# Antibody Fv variants against Mycena LYR motif-containing protein 2

The target was LYR motif-containing protein 2 from Mycena, possibly a single domain of it.

Target sequence: MVLTLRHFILKQQVFNLYRYAIRNTRAIHDPLTRKETIMWIRAEFERNRHLTDLALIEDKLKMGRRELKQVLPTASSSSHSH

Starting Fv (heavy chain H:, light chain L:, each numbered sequentially): VH: EVKLLESGPGLVQPSQTLSLTCTVSGFPLTSLIASWVRQPPGKGLEWIAAIWFLGNEYYNSALKSRLSINRDTSKSQVFLKMNSLQTEDTAIYFCTRRLINSNGYYWGPGTMVTVSS VL: DIQMTQSPPSLSASLGDKVTITCQASQDIDFFLAWYQQKPGKAPRQLIRYISRLMLGTPSRFSGSGSGRDFSFSISNVASEDIASYYCLQYFPTWTFGAGTKLEIK

A model of the two together, with the target as the first chain:
Amino acid sequence: MVLTLRHFILKQQVFNLYRYAIRNTRAIHDPLTRKETIMWIRAEFERNRHLTDLALIEDKLKMGRRELKQVLPTASSSSHSH
Amino acid sequence: EVKLLESGPGLVQPSQTLSLTCTVSGFPLTSLIASWVRQPPGKGLEWIAAIWFLGNEYYNSALKSRLSINRDTSKSQVFLKMNSLQTEDTAIYFCTRRLINSNGYYWGPGTMVTVSS
Amino acid sequence: DIQMTQSPPSLSASLGDKVTITCQASQDIDFFLAWYQQKPGKAPRQLIRYISRLMLGTPSRFSGSGSGRDFSFSISNVASEDIASYYCLQYFPTWTFGAGTKLEIK
């Protein structure tokens, strides 16, 4: 399958969202809770890694940006990534 | 305080489709994971399905062919559909959810579903 | 799928006894092991997370231990309020409950 520039741009946005989520686990004090949370985030993003449908990727990015902004306690006030 | 509430039909007939709703109040719409667990009377706990924050669905492999989990995040709702009901699907059905930064799960009180002809 | 083999299926104990329940996983499950208590007509209550860490409000007479595939849960000084069913749970990435153990007082 030939990947387009659009595919590359969306894949980069997915990676940026992943890094945002991982970075914001720094607010979690307990080391085991943080490790578990990182594993949940990693597993969720890995499950979507094979997607090539641009509309589905965009929908999941939109949902992921909204959901992570609402649940990450220290990033919600200082981060506006969507 | 976060509260979960399951709602469903109570009594259904064999071969029909079960539809359950879990509604949450008292926290943001987003959960890291939302799950369904059932318990037949006098029996153990059995995990059924889960939906994660990016919408990926996970199912108990023994039940997967009959199950669908969905959500409406704008209404804080998670749904379970189970096709081709039989009497052994009689159980209390629990909704449970975890926030991304929490140590534990919130549980609803459960809703009884009786499958009887 | 990961399987959880819990034993025994039932226990009969006297007040003040120590009881032990075991769970064996079909593969290494890291620290993703929890213990639940359930009284009749109630939702399950999580007592222990991460193998051995007590949840807030869990009495110190409850304990968990183990690693890899083999896990134990103990109640020291069994009291009448401990009459319940107990379940181990493996919870990452999907859930598998043990079959449960009913605890009764003689």
């Amino acid at each position: 399958m030939v990947l387009t520039l659009r595919h590359f741009i969306l894949k980069q946005q997915v990676f940026n969202l992943y890094r945002y989520a991982i970075r914001n686990t720094r607010a979690i004090h307990d080391p085991l809770t943080r490790k578990e949370t990182i594993m949940w985030i990693r597993a969720e993003f890995e499950r979507n890694r094979h997607l090539t449908d641009l509309a589905l990727i965009e929908d999941k990015l939109k949902m992921g940006r909204r959901e992570l902004k609402q649940v990450l306690p220290t990033a919600s006030s200082s981060s506006h990534s969507h | 305080e976060v509260k979960l509430l399951e709602s469903g039909p109570g009594l259904v007939q064999p071969s029909q489709t079960l539809s359950l709703t879990c509604t949450v109040s008292g926290f943001p719409l987003t959960s890291l994971i939302a799950s369904w667990v059932r318990q037949p009377p006098g029996k153990g706990l059995e995990w059924i399905a889960a939906i994660w924050f990016l919408g990926n669905e996970y199912y108990n492999s023994a039940l997967k062919s009959r199950l669908s989990i969905n959500r409406d995040t704008s209404k804080s709702q998670v749904f379970l559909k189970m096709n081709s009901l039989q009497t052994e699907d009689t159980a209390i059905y629990f909704c449970t959810r975890r926030l991304i930064n929490s140590n534990g799960y919130y549980w609803g009180p459960g809703t009884m579903v009786t499958v009887s002809s | 799928d990961i399987q959880m083999t819990q034993s025994p299926p039932s226990l009969s104990a006297s007040l003040g006894d120590k009881v032990t329940i075991t769970c064996q996983a079909s593969q290494d499950i890291d620290f993703f092991l929890a213990w639940y208590q359930q009284k009749p007509g109630k939702a399950p209550r999580q007592l222990i997370r991460y193998i051995s860490r007590l949840m807030l409000g869990t009495p110190s007479r409850f304990s968990g231990s183990g690693s890899g595939r083999d896990f134990s849960f103990s109640i020291s000084n069994v009291a009448s309020e401990d009459i319940a069913s107990y379940y181990c749970l493996q919870y990452f990435p999907t859930w598998t409950f043990g079959a449960g153990t009913k605890l009764e007082i003689k």

All structures and binding effects described here were predicted by computation, and none should be taken as an experimental result.

## H:S31N

H:S31, in CDR-H1, only grazed target E67. With H:S31N, the binder was predicted to hold the target about as firmly as the starting design did. Asparagine found no stable partner, and neighboring H:T30 stopped packing against E67. The position seemed too peripheral for an exchange of small polar side chains to matter, and serine stayed.

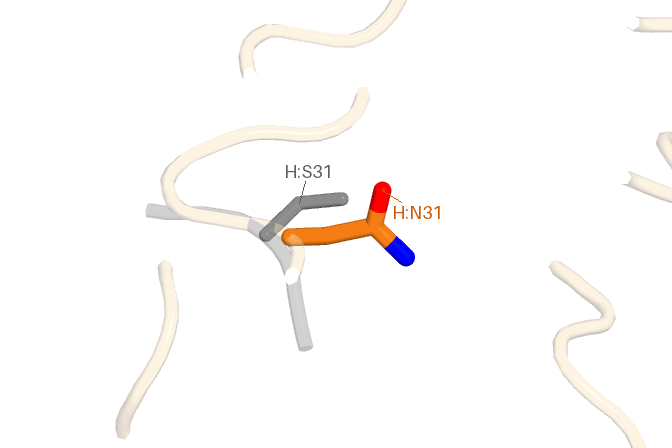
Close-up of H:S31N, with the old side chain in gray and the new one in orange; target residues, blue in these views, are too distant to appear here. In every panel, a dashed line is a polar contact in that particular model; some don't hold up in repeat predictions, and the text doesn't count them.

## L:R53Y

L:R53, in CDR-L2, formed a salt bridge with target D30 and packed against L32. The modelled effect of L:R53Y was inconsequential, and arginine was retained. Tyrosine hydrogen-bonded to D30 and kept the L32 contact, suggesting that a neutral donor could stand in for the positive charge here.

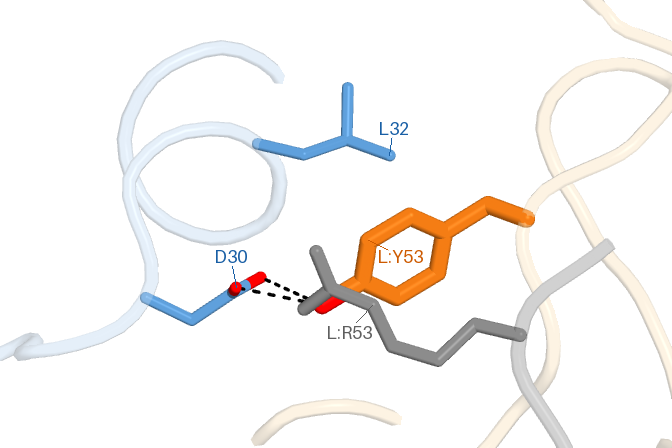
L:R53Y with target D30 and L32.

## H:R98Y

H:R98, in CDR-H3, paired with the charge of target E36 and lay against W40. Predicted affinity after H:R98Y improved, and this variant became the best design so far.

Tyrosine gave up the salt bridge but stayed on W40. Nearby, H:I100 gained packing against target I28 and T37, while L:R53 lost its contact with L32. An aromatic ring probably suited the tryptophan surface better than arginine, whose charge is costly to shield from water, and it may have helped the loop settle.

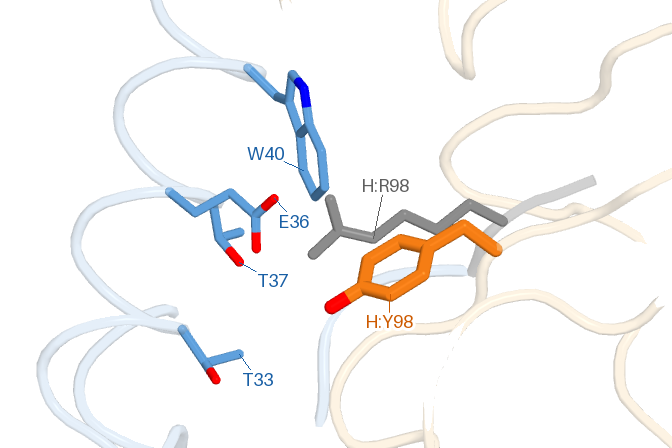
H:R98Y with target T33, E36, T37 and W40.

## L:F32L

L:F32, in CDR-L1, rested on target E36 and M39. Computed binding was essentially unaffected by L:F32L, which was not carried forward. Leucine reached the same residues, although H:T30 lost its hydrogen bond and packing with E67 elsewhere. An aliphatic side chain apparently served this helical patch as well as a ring.

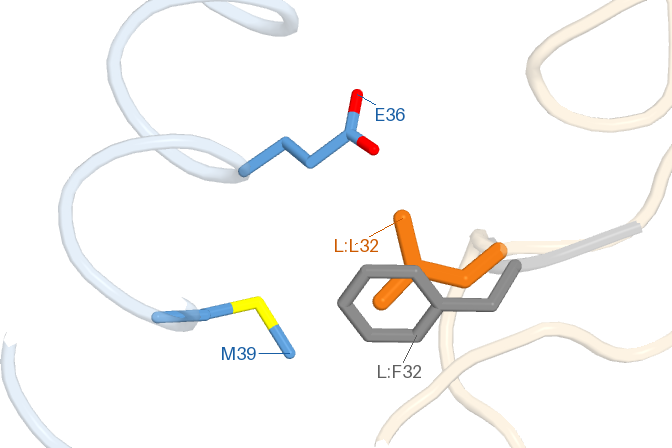
L:F32L with target E36 and M39.

## H:Y98A/L:Y91W

H:Y98 packed against target W40, as did L:Y91 in CDR-L3, which also hydrogen-bonded to E36. With H:Y98A/L:Y91W, the binder was expected to hold the target less firmly than the best design so far, and both tyrosines were kept.

Alanine made no lasting contact, and tryptophan packed on E36 without the hydrogen bond. Neither position still covered W40, a plausible cause of the decline, but the cost could not be divided between the substitutions.

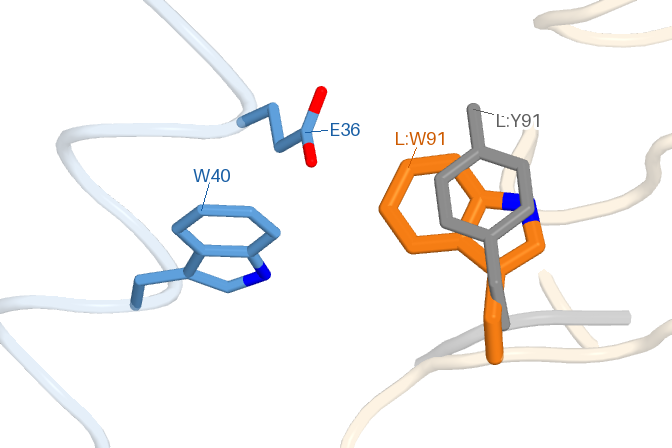
L:Y91W with target E36 and W40.

## H:P28G

H:P28, in CDR-H1, barely brushed target Q70. The H:P28G variant was predicted to be neutral for binding and was set aside.

Glycine had no steady contact with the target. Across the interface, framework residue L:R49 engaged D30, L32 and T33, while L:F31 lost packing on K35 and E36, and L:F32 on E36. These distant shifts had no obvious link to the substitution, and the proline itself seemed to contribute little.

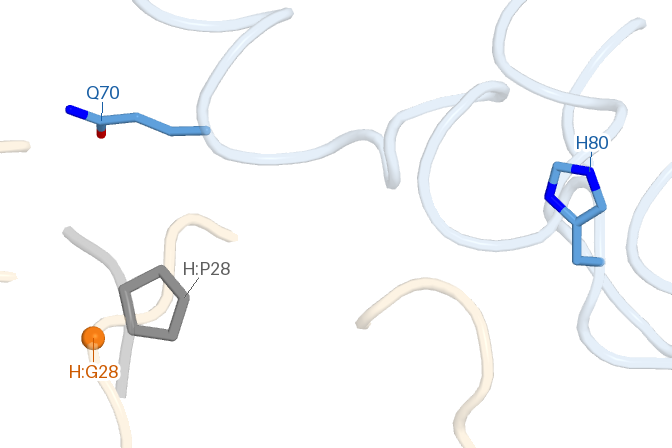
H:P28G with target Q70 and H80.

## L:Y50D

L:Y50, in CDR-L2, packed against target L32, T33 and E36 and hydrogen-bonded to the latter two. Predicted affinity after L:Y50D was sharply reduced, so tyrosine remained.

Aspartate kept only the L32 packing and placed a negative charge close to E36. Repulsion, together with the loss of the ring and its hydrogen bonds, was the likely cause. The heavy chain shifted too: H:L32 left target W40, and H:T30 lost contacts with E67 and V71. New contacts from H:R71 and H:N101 evidently did not compensate.

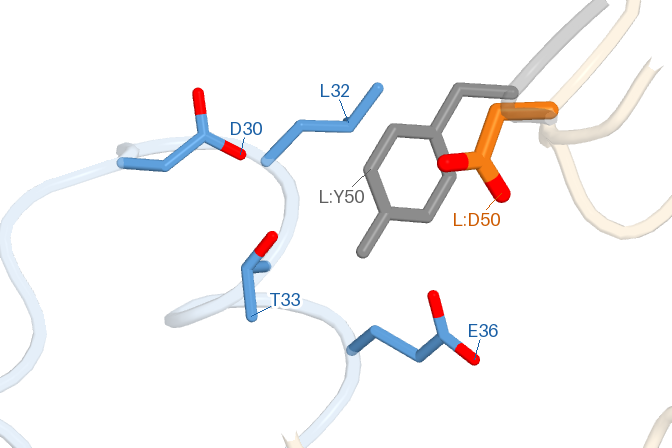
L:Y50D with target D30, L32, T33 and E36.

## H:Y98K/H:N101Y

In CDR-H3, H:Y98 lay on target W40, while H:N101 only skimmed P73 and S81. Modelled binding suffered with H:Y98K/H:N101Y, and neither substitution was adopted.

Lysine still packed on W40, and H:F53 gained contact with F45. The new tyrosine made only glancing contacts with N24, A27, I28, V71 and L72. A preference for an aromatic over a cationic residue at H:98 would fit both this result and the earlier arginine replacement, though the added bulk at H:101 could also have been responsible.

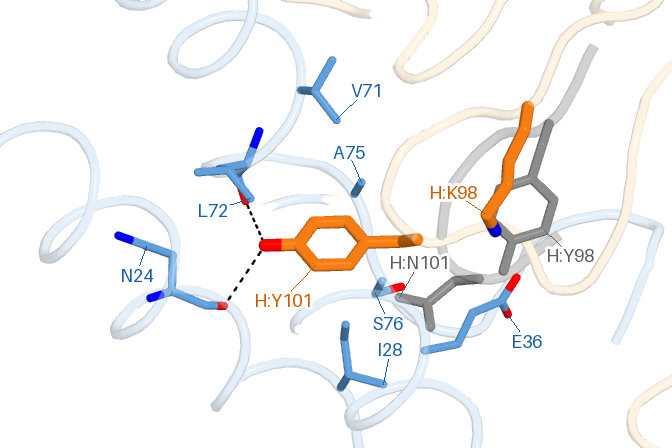
H:Y98K/H:N101Y with target N24, I28, E36, V71, L72, A75 and S76.

## H:W52V

H:W52, in CDR-H2, spanned target W40, A43 and E44. With H:W52V, the binder held the target about as firmly in the prediction, and the best design so far stood.

Valine retained W40 and E44 but did not reach A43. H:Y58 and L:P93 picked up packing on W40, while H:T30 lost its packing on E67 and H:I100 on T37. The neighbors closing around W40 may have made up for the smaller side chain.

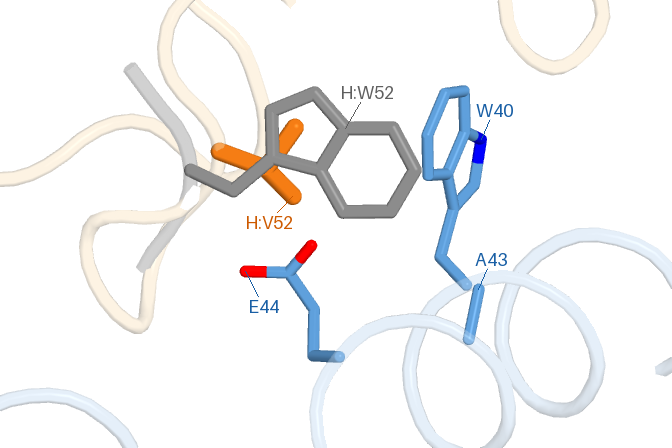
H:W52V with target W40, A43 and E44.

## L:F32V

L:F32 again started out against target E36 and M39. The computed verdict on L:F32V was no appreciable change, and phenylalanine stayed. Valine touched E36 but fell short of M39. Taken with the leucine variant, this suggested that the position tolerated nonpolar residues of different sizes and that its M39 contact was dispensable.

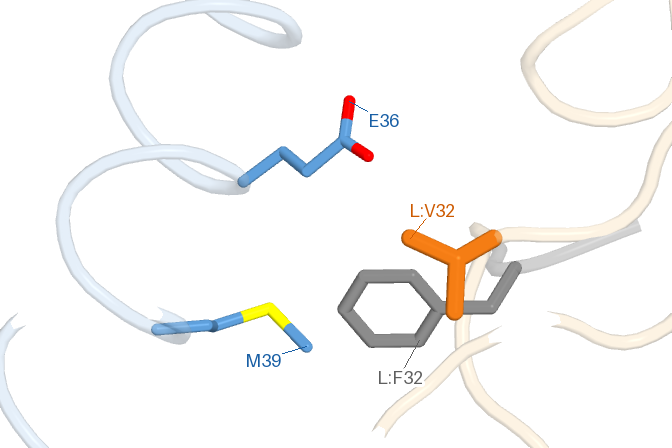
L:F32V with target E36 and M39.

## H:T30H

H:T30, in CDR-H1, hydrogen-bonded to target E67 and packed against E67 and V71. Predicted affinity rose after H:T30H, which joined H:R98Y in the best design so far.

Histidine preserved the hydrogen bond to E67 and packed on Q70 in place of E67 and V71. Its longer, flat side chain, polar at the ring nitrogens, may have fitted this polar stretch of helix better than threonine.

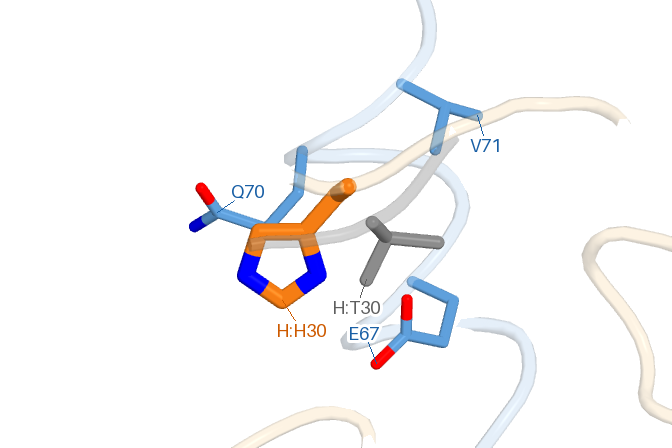
H:T30H with target E67, Q70 and V71.

## L:I29L

L:I29, in CDR-L1, had no persistent contact with the target. Binding was expected to be largely unaffected by L:I29L, and the substitution was dropped. Leucine likewise stayed out of the interface, as might be anticipated for a swap between similar hydrophobic residues away from the target.

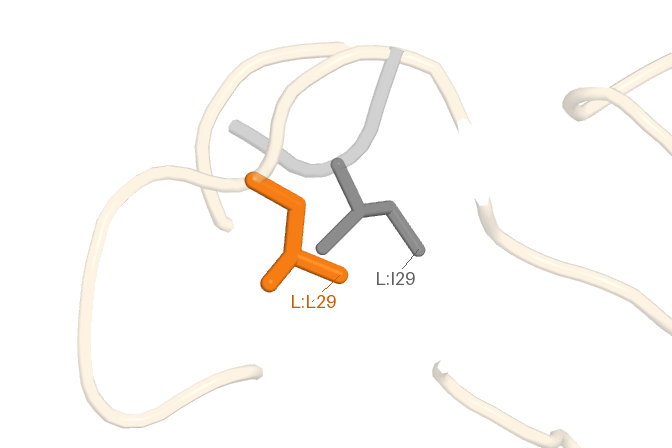
L:I29L, with no target residue near enough to be shown.

## L:Y91R

L:Y91, in CDR-L3, hydrogen-bonded to target E36. With L:Y91R, the binder had a weaker predicted hold on the target, and tyrosine was kept.

Arginine formed a salt bridge with E36, but adjacent L:F92 lost its packing on A43. The ion pair may not have repaid the cost of desolvating a charge and disturbing the neighboring ring. As at H:98, pairing a charge with E36 did not translate into a better design.

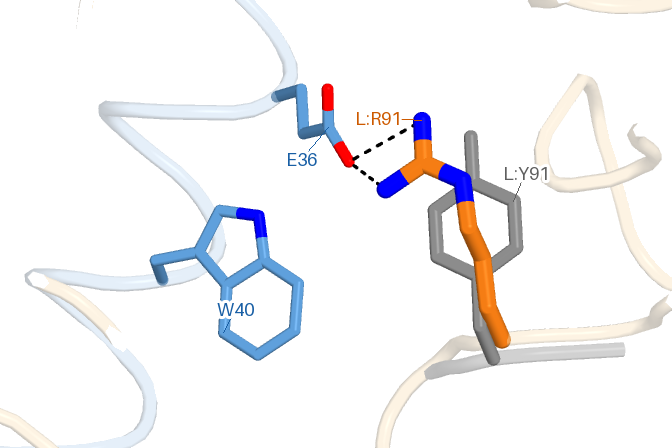
L:Y91R with target E36 and W40.

## H:W52N

H:W52 still covered target W40, A43 and E44. The H:W52N variant was computed to be detrimental to binding and went no further.

Asparagine packed against E44 and hydrogen-bonded to it, and H:Y58 also gained a hydrogen bond there. However, the position no longer touched W40 or A43, H:F53 and H:L54 lost their backbone hydrogen bonds to E44, and H:L54 came away from G64. Since valine had been tolerated, the likely requirement was a nonpolar side chain that touched W40 and left the loop's backbone bonds intact.

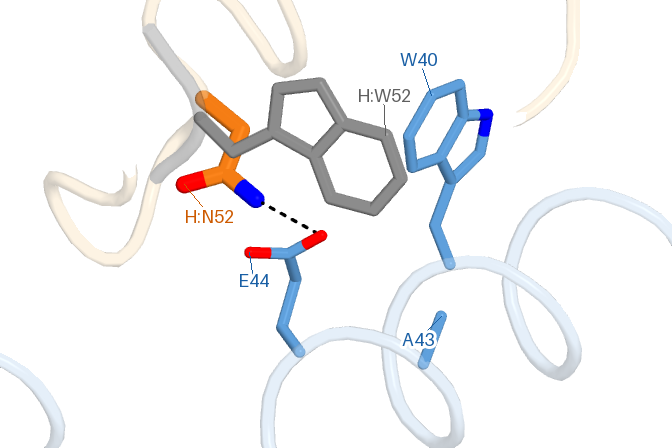
H:W52N with target W40, A43 and E44.

## H:N101T/L:R53H

H:N101, in CDR-H3, lightly touched target I28, and L:R53, in CDR-L2, had its salt bridge to D30 and packing on L32. Modelled affinity after H:N101T/L:R53H improved, and both substitutions were carried forward.

Threonine made no stable contact, and histidine kept L32 without the salt bridge. H:N103 newly packed on D30 and hydrogen-bonded to T33, whereas H:Y58 lost its hydrogen bond to R47 and L:Y50 its packing on E36. The gain may have come indirectly from a repositioned CDR-H3, but neither substitution was tested alone.

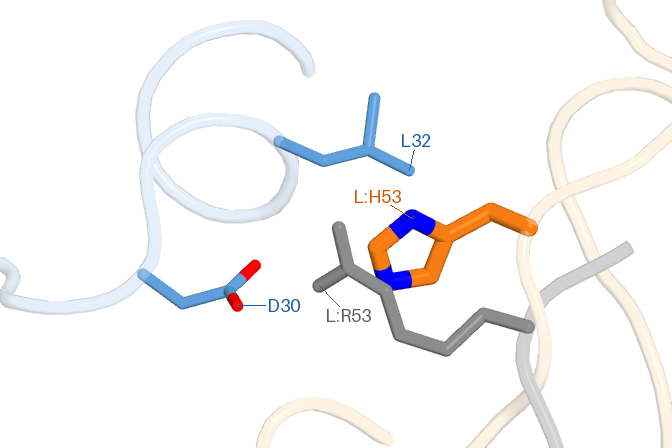
L:R53H with target D30 and L32.

## The resulting design

The best design overall carried H:T30H/H:R98Y/H:N101T/L:R53H. It was predicted to bind far better than the starting Fv, and its interface was modelled with confidence.

Final sequences: VH: EVKLLESGPGLVQPSQTLSLTCTVSGFPLHSLIASWVRQPPGKGLEWIAAIWFLGNEYYNSALKSRLSINRDTSKSQVFLKMNSLQTEDTAIYFCTRYLITSNGYYWGPGTMVTVSS VL: DIQMTQSPPSLSASLGDKVTITCQASQDIDFFLAWYQQKPGKAPRQLIRYISHLMLGTPSRFSGSGSGRDFSFSISNVASEDIASYYCLQYFPTWTFGAGTKLEIK

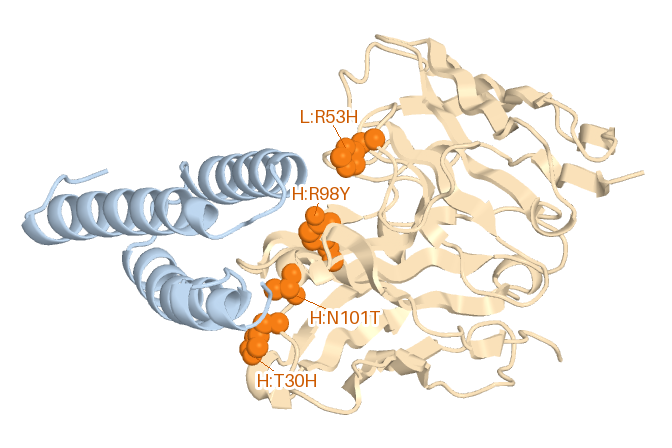
The whole final complex, with the target in pale blue, the binder in pale orange and the side chains that differ from the start as orange spheres.

## What the predictions favored for this target

The predictions favored nonpolar cover for target W40, supplied by H:L32, H:I33, H:W52, H:F53, H:Y98 and L:F92. Tyrosine outperformed arginine at H:98, and H:52 accepted tryptophan or valine but not asparagine. Next to this patch, H:F53 and H:L54 anchored target E44 through their backbones while packing on hydrophobic residues, including L68. H:I100 lay against I28, V71, L72 and P73, although these last three binder positions were never varied.

Polar rings were favored around that core: histidine at H:30 for target E67 and Q70, tyrosine at L:91 for E36, and tyrosine at L:50, which ended up against L32 and K35. Histidine at L:53 and threonine at H:101 were supported only as a pair. H:28, H:31, L:29 and L:32 were indifferent to the substitutions tried.

The changes to avoid were an acidic residue near target E36, a small polar residue that gave up W40 packing, and the sacrifice of a tyrosine for a salt bridge. Charge pairs could still have a place, since L:R49 bridged D30 and E36 in the final model, but at H:98 and L:91 the predictions preferred tyrosine to arginine.